The target is the C2 domain of Caenorhabditis elegans 1-phosphatidylinositol 4,5-bisphosphate phosphodiesterase epsilon-1: LLYNKFLPLSKDIAGHSALLLNLTIISGQHVYPNTHYASLYVEIEVIGIHNDCVREKSKVVQRNSVNPIWNHTTQLRIACVDLAFLRIAVCDSGQNGRVVAHRVVPVKCIRPGFRHLPLRTPTNLPI

The starting binder is a nanobody: EVQLVESGGGLVQAGGSLRLSCVASGITVEYALLAWYRQPPGNERDWVATILEEFIEYADSVKGRFTVSRDNAKNTLYLQMNSLEPEDTATYYCWDMINKIWGQGTLVTVSS

Backbone model:
């Protein structure tokens, strides 16, 4: 599980719903079953219109797959919120960035404040 | 690997209905971010609808006439198309937005 801090800022651009999203990926909890010492990072992806697509990576937390703390803060500028999705993926640095768990949410459904984000396997099965 | 296979296309008269299917493997459609696109003859692919869990959005041109649904037991995504018009003639594709995988497409022809 991840703790998330969302600091929403909504600004309409002429004729479109737009958003400036301040996002902090704080930590994970038991995100990698049966593994305690993997070195994990988080990949943040916006999926949407071409101009909104972005990928970012957090720092790697070494040898802690139980409760890693990333505290990765980013500012995401999203021009077309209605078509945008946020993907949070936990990746194993020791396995060439293999995705261990992820979650996708519609950007328009994100609410401000501290949030827990339940993750799924890469094939979208519950963890 | 992720595979998507569309079916259910065919010839239908204007005003008619058709249901398209997209059978998936390598992902679970219940929680996948999936879309329907269509490519009219001689044109680029146009977005039709997107689904993620309970979240569904439609293009304005099809809203009210097309409905997306899933059968989780069959791992299949559907597109129910009602009140078809000749302008709906296109090859219809399902699209996995995360893995960036297209199906092969299924042709829908709407005759007047």

The site centres on target strands carrying Ile47, Phe85 and Val104, flanked by loops around Asp82 and Thr123 and a helix bearing Lys108. Residues are numbered sequentially along each chain, not by an antibody scheme. Every structure and outcome here is a computed prediction, with nothing measured in the laboratory. Each variant is built on, and compared with, the best design so far, called the parent.

What happens when the binder takes I27P in CDR1 and I98R in CDR3? Computed binding goes down sharply, and the model cannot place the nanobody reliably. In the parent, binder Ile27 only grazes target Thr123, while binder Ile98 rests against target Ile47, Arg87 and Val104. Arginine would bring positive charge to a largely greasy patch that already holds an arginine, and proline could distort CDR1. Either may be responsible.

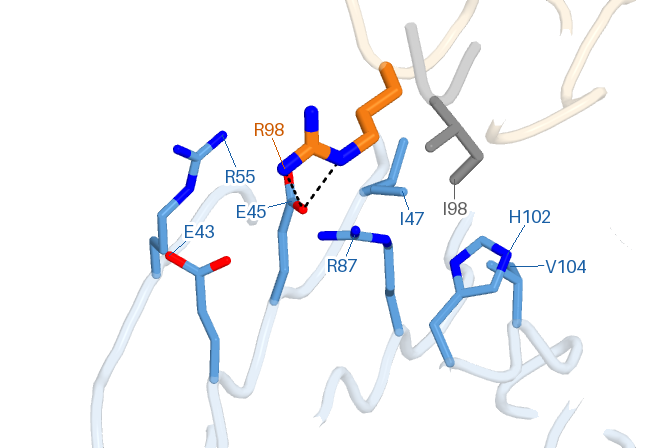
The binder's I98R is shown near target Ile47, Arg87 and Val104, with the old side chain gray, the new one orange and target residues blue. Each close-up shows one of several predicted models, with close polar atoms joined by dashes; only those that persist from model to model count as bonds in the text.

How does K100R in CDR3 fare? The modelled interaction is essentially unchanged, so the parent stays. Binder Lys100 hardly reaches target Glu45. Arginine forms a salt bridge with it but also comes close to the positive target Arg55, so attraction and repulsion may cancel.

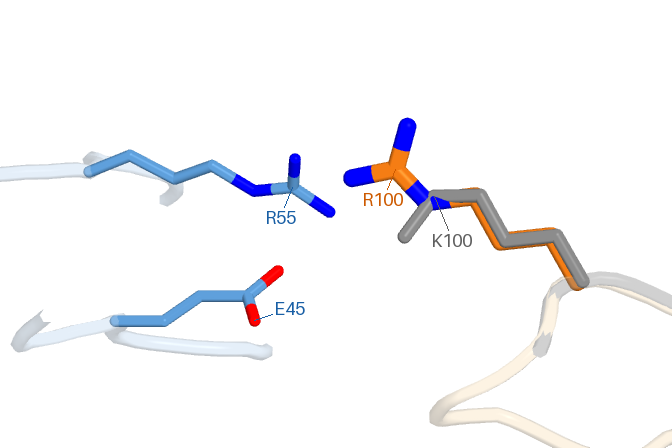
The binder's K100R is shown with target Glu45 and Arg55.

What does L33I in CDR1 do? It brings a large predicted loss, with no dependable binding position. Binder Leu33 lies against target Phe85. Isoleucine is equally large and similarly hydrophobic, but branches closer to the backbone, which suggests that this spot demands a particular shape as well as a nonpolar surface.

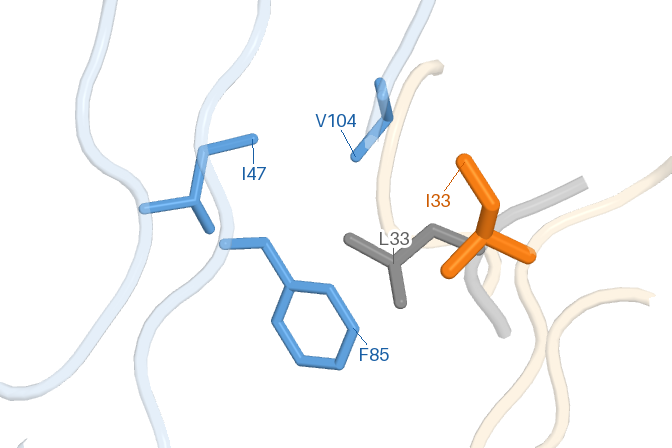
The binder's L33I is shown with target Ile47, Phe85 and Val104.

What about the reverse exchange, I27L, in CDR1? Computed binding holds about level, and the mutation is not kept. The faint touch of binder Ile27 on target Thr123 disappears, and binder Thr28 stops packing against target Asn124 and Leu125. These peripheral contacts appear to contribute little.

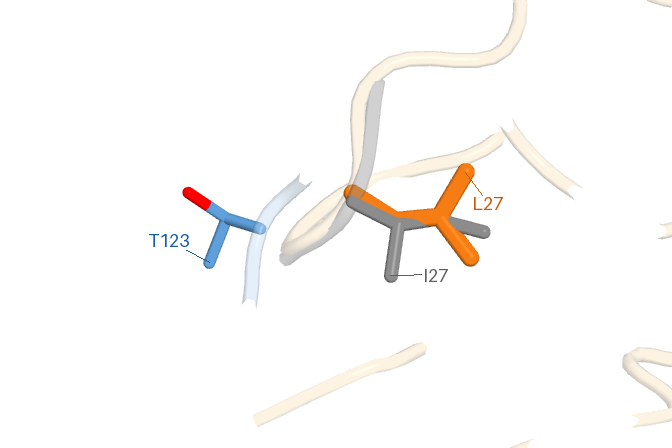
The binder's I27L is shown with target Thr123.

What follows from reversing a charge in CDR2 with E57K? This variant is more likely to bind, by the model, and becomes the parent. Binder Glu57 forms a salt bridge with target Lys108, whereas the new lysine sits near that like charge and leans on target Asp82. Binder Phe55 also loses target Cys109, and binder Met97 loses target Phe85. The contacts explain the gain only partly, but removing an acid from the vicinity of target Asp82 may outweigh the lost salt bridge.

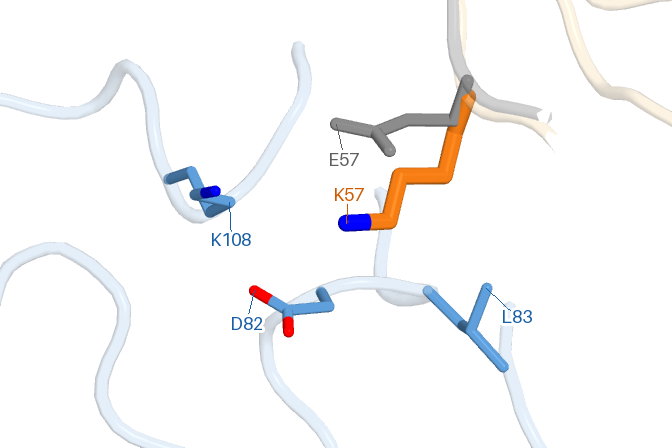
The binder's E57K is shown with target Asp82, Leu83 and Lys108.

How do Y31F and A32V in CDR1 perform together? The modelled interaction gets weaker, and both are dropped. Binder Phe31 packs against target Arg120 and Asn124 as the tyrosine does, and binder Val32, like alanine, only brushes target Asn124. The difference is at binder Thr28, which loses its backbone-to-backbone hydrogen bond with target Thr123 and its packing on target Asn124. The missing hydroxyl or the bulkier valine may shift the loop.

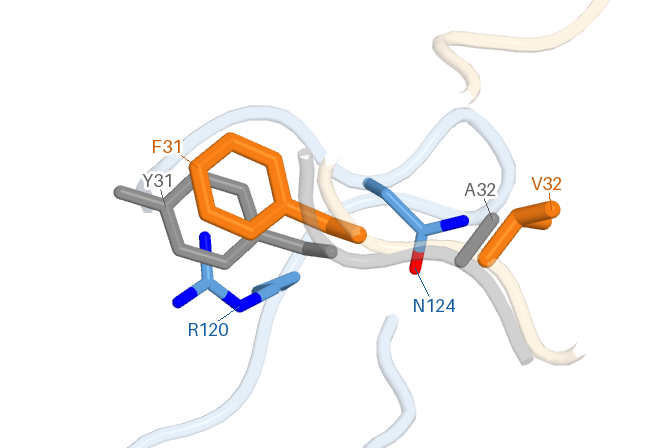
The binder's Y31F and A32V are shown with target Arg120 and Asn124.

What comes of pairing A32Y in CDR1 with I98N in CDR3? The pair is expected to hurt badly, and no trustworthy complex emerges. Binder Ala32 just reaches target Asn124, and a tyrosine there may crowd the target loop. Asparagine, meanwhile, is a short, polar substitute for binder Ile98, which covers target Arg87 and Val104. The two effects cannot be separated.

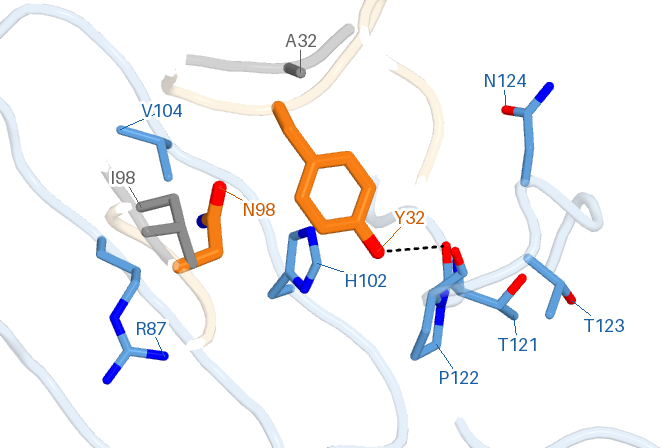
The binder's A32Y and I98N are shown with target Arg87, His102, Val104 and the loop from Thr121 to Asn124.

What is the effect of M97F and N99Q in CDR3? Computed binding goes up, and both mutations pass into the parent. Binder Met97 scarcely meets target Ile47, whereas the phenylalanine ring packs against it. Binder Asn99 has no lasting contact, while the longer glutamine hydrogen-bonds to the backbone of target Pro122. Binder Ile27 now packs on target Thr123, and binder Ile98 on target His102. Against this, binder Thr28 gives up a hydrogen bond to the target Thr123 backbone, and binder Glu53 its salt bridge with target Arg120. Added packing and longer reach are both plausible causes of the gain.

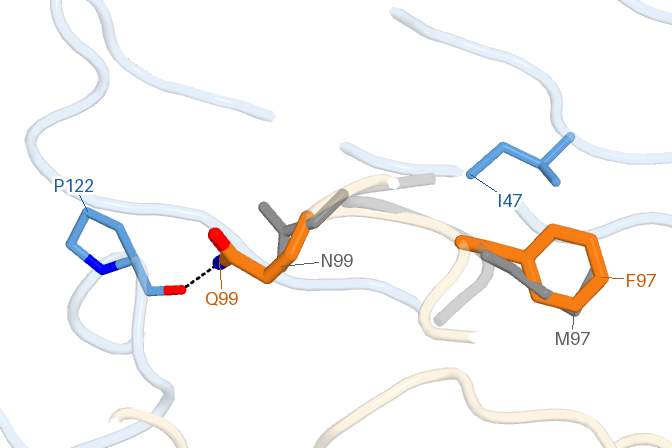
The binder's M97F and N99Q are shown with target Ile47 and Pro122.

What if Y31H in CDR1 is combined with F55Y in CDR2? The result is a predicted gain, and this variant takes over as parent. Binder His31 keeps the tyrosine's packing against target Arg120 and Asn124 and adds a hydrogen bond to that arginine. Binder Tyr55 keeps the phenylalanine's contacts with target Phe85, Pro106 and Lys108, reaches target Cys109, and hydrogen-bonds to the backbone of target Asp82. Binder Glu53 switches its salt bridge from target Arg103 to Arg120, and binder Lys57 settles against target Leu83. Each new ring adds a polar link without sacrificing packing, so either or both may help.

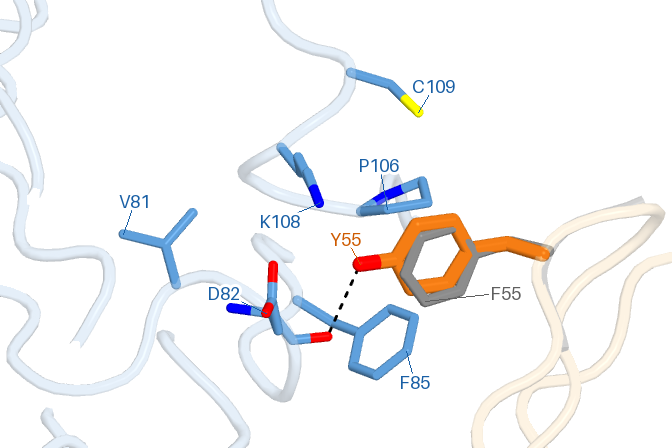
The binder's F55Y is shown with target Asp82, Phe85, Pro106, Lys108 and Cys109.

How does the binder respond to A32R in CDR1 with L52E in CDR2? It is far less likely to bind, by the model, so the parent stands. Unlike the alanine, binder Arg32 hydrogen-bonds to target Asn124 and the Pro122 backbone, and binder Lys100 gains a salt bridge with target Glu45. But where binder Leu52 spans target Phe85, Val104, Val105 and Pro106, glutamate keeps only the phenylalanine. Binder Ile98 also loses target Val104, and binder Gln99 its bond to target Pro122. The new polar links apparently cannot make up for the lost hydrophobic cover.

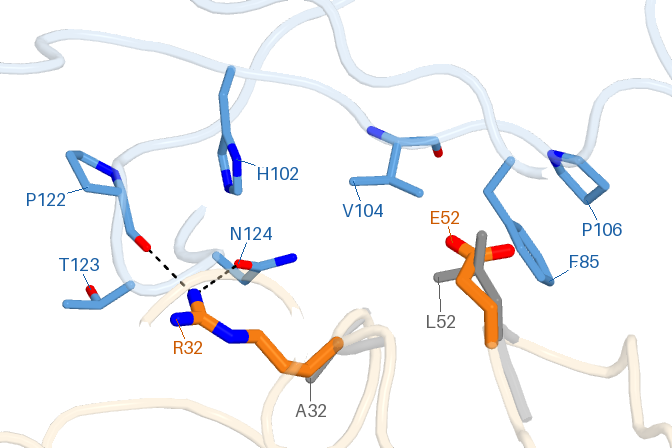
The binder's L52E and A32R are shown with target Phe85, Val104, Pro106, Pro122 and Asn124.

What do L33R in CDR1 and F97L in CDR3 produce? Computed binding falls steeply, leaving no credible docked arrangement. By now binder Leu33 nestles among target Ile47, Phe85 and Val104, an unfavorable place to bury a charge. Leucine also offers target Ile47 less surface than binder Phe97 does. Given the L33I result, the arginine is the stronger suspect, though it is not tested alone.

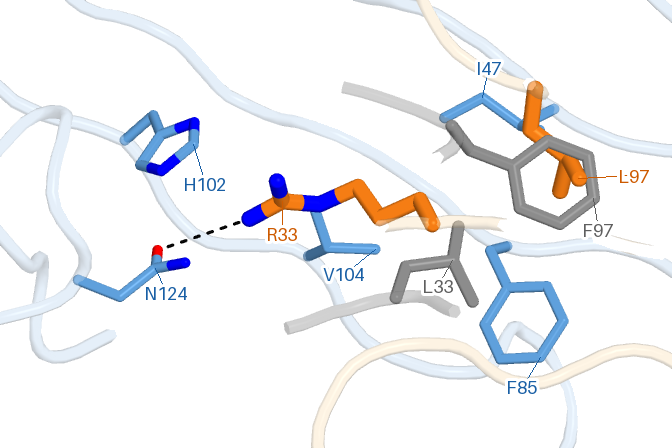
The binder's L33R and F97L are shown with target Ile47, Phe85 and Val104.

Where does K57V in CDR2 lead? There is no clear predicted change, and the lysine stays. Binder Val57 packs against target Leu83 as lysine does, without the like charge beside target Lys108, and binder Glu53 moves its salt bridge from target Arg120 to Arg103. Positive charge thus seems unnecessary here, and the earlier gain may owe more to removing glutamate than to adding lysine.

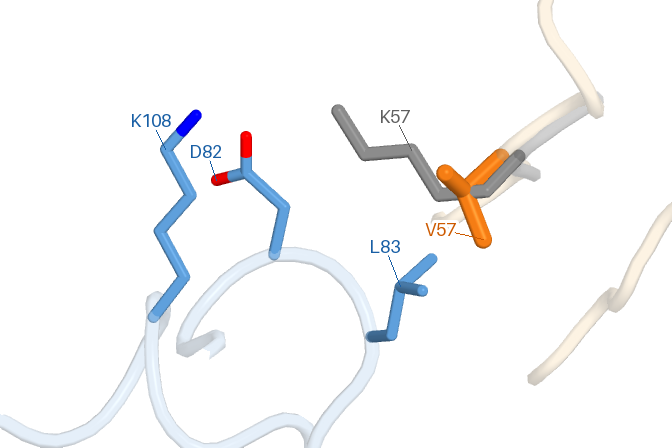
The binder's K57V is shown with target Asp82, Leu83 and Lys108.

What does L52P in CDR2 do by itself? The modelled interaction gets much weaker. Binder Pro52 retains target Phe85 but loses the leucine's hold on target Val104, Val105 and Pro106. Binder Glu54 moves against target Pro106, while binder Tyr55 loses its hydrogen bond to target Asp82. Proline probably lacks the reach to cover this patch and may also reshape the loop.

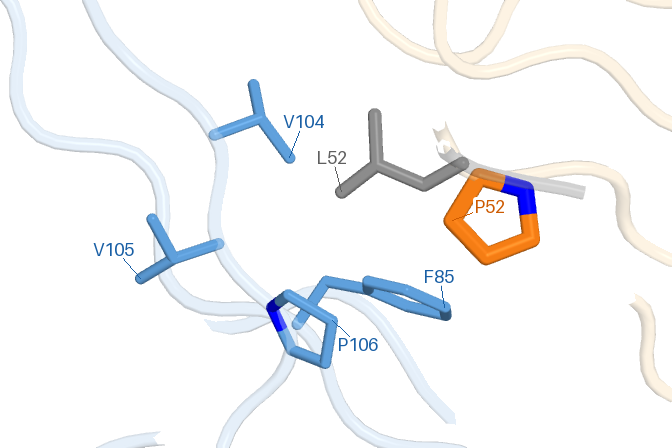
The binder's L52P is shown with target Phe85, Val104, Val105 and Pro106.

How do A32L in CDR1 and I98P in CDR3 turn out? Together they give a large predicted loss. Binder Leu32 touches target Asn124 no more than alanine does. Binder Pro98 keeps target Arg87 and His102 but loses the isoleucine's contact with target Val104. Binder Lys100 gains a salt bridge with target Glu45, while binder Glu53 loses its own with target Arg120. Uncovering target Val104 again accompanies a steep drop, although the leucine may share the blame.

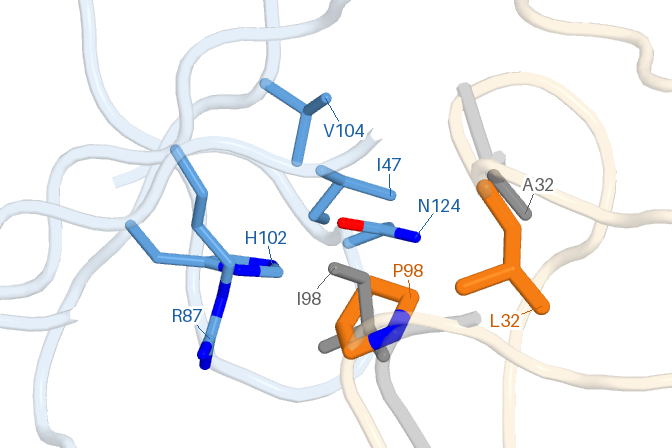
The binder's I98P and A32L are shown with target Arg87, His102, Val104 and Asn124.

What happens with L33I in CDR1 alongside L52Q in CDR2? This variant is much less likely to bind, by the model, which finds no convincing placement. Binder Leu33 and Leu52 both press on target Phe85 and Val104, and glutamine puts a polar amide against that nonpolar surface. Since L33I alone causes a large predicted loss in the starting design, the glutamine's share is unknown.

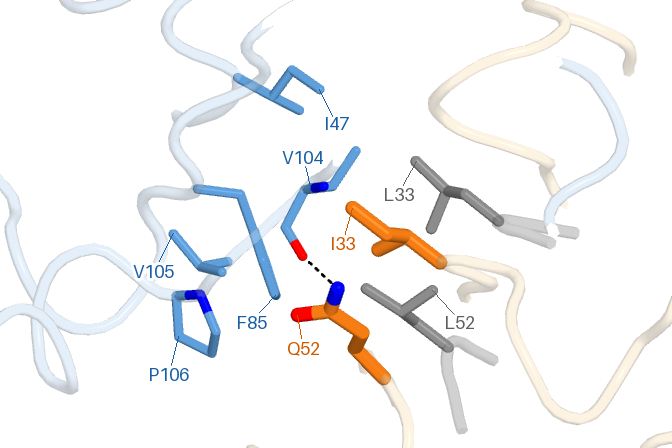
The binder's L52Q and L33I are shown with target Ile47, Phe85, Val104, Val105 and Pro106.

What results from L33H in CDR1 with Y55D in CDR2? These mutations are expected to hurt greatly, and the complex cannot be modelled with confidence. Histidine puts a polar ring where binder Leu33 meets target Ile47, Phe85 and Val104. Aspartate lacks the ring that binder Tyr55 lays across target Phe85, Pro106, Lys108 and Cys109, and probably cannot replace its hydrogen bond to the target Asp82 backbone. Either could account for the outcome.

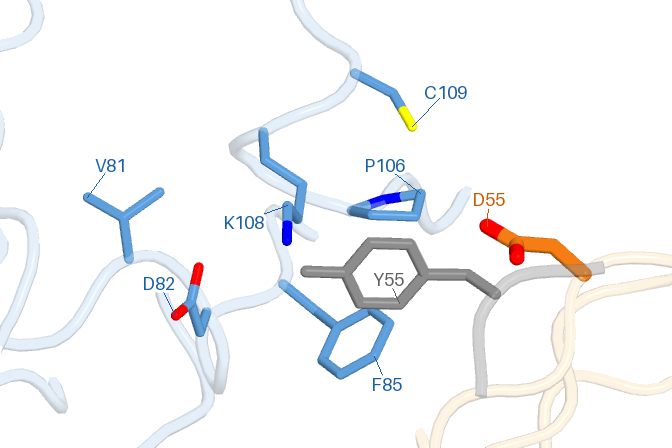
The binder's Y55D is shown with target Asp82, Phe85, Pro106, Lys108 and Cys109.

The best design overall carries Y31H, F55Y, E57K, M97F and N99Q. Its interface is modelled with confidence, and its computed binding is far above that of the start: EVQLVESGGGLVQAGGSLRLSCVASGITVEHALLAWYRQPPGNERDWVATILEEYIKYADSVKGRFTVSRDNAKNTLYLQMNSLEPEDTATYYCWDFIQKIWGQGTLVTVSS

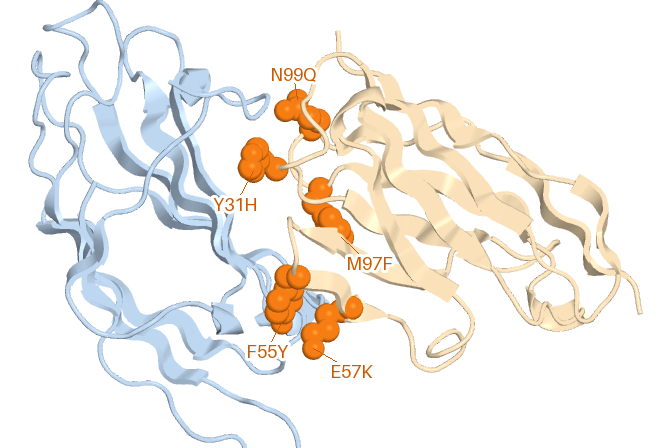
The whole final complex is shown with the target pale blue, the binder pale orange and the side chains that differ from the start as orange spheres.

For this target, the predictions favor close hydrophobic cover of Ile47, Phe85, Val104 and Pro106. On the binder, that means Leu33 and Leu52, each sensitive to a single substitution, and probably Ile98, with Phe97 adding a ring against target Ile47. Around this core they favor polar groups that preserve packing: binder Tyr55 reaching the target Asp82 backbone, binder His31 reaching target Arg120, and binder Gln99 reaching the target Pro122 backbone, although these gains all come in pairs of mutations. Binder Thr28 is best left with its backbone paired to target Thr123, and binder position 57 does better with lysine or valine than with glutamate.

The predictions argue against charge, polar groups or proline in the core, and even against isoleucine at binder position 33. Keeping binder Ala32 small is prudent, though it is never changed alone. An extra salt bridge at the rim is not enough for a predicted gain, and it does not rescue a variant that uncovers the hydrophobic centre.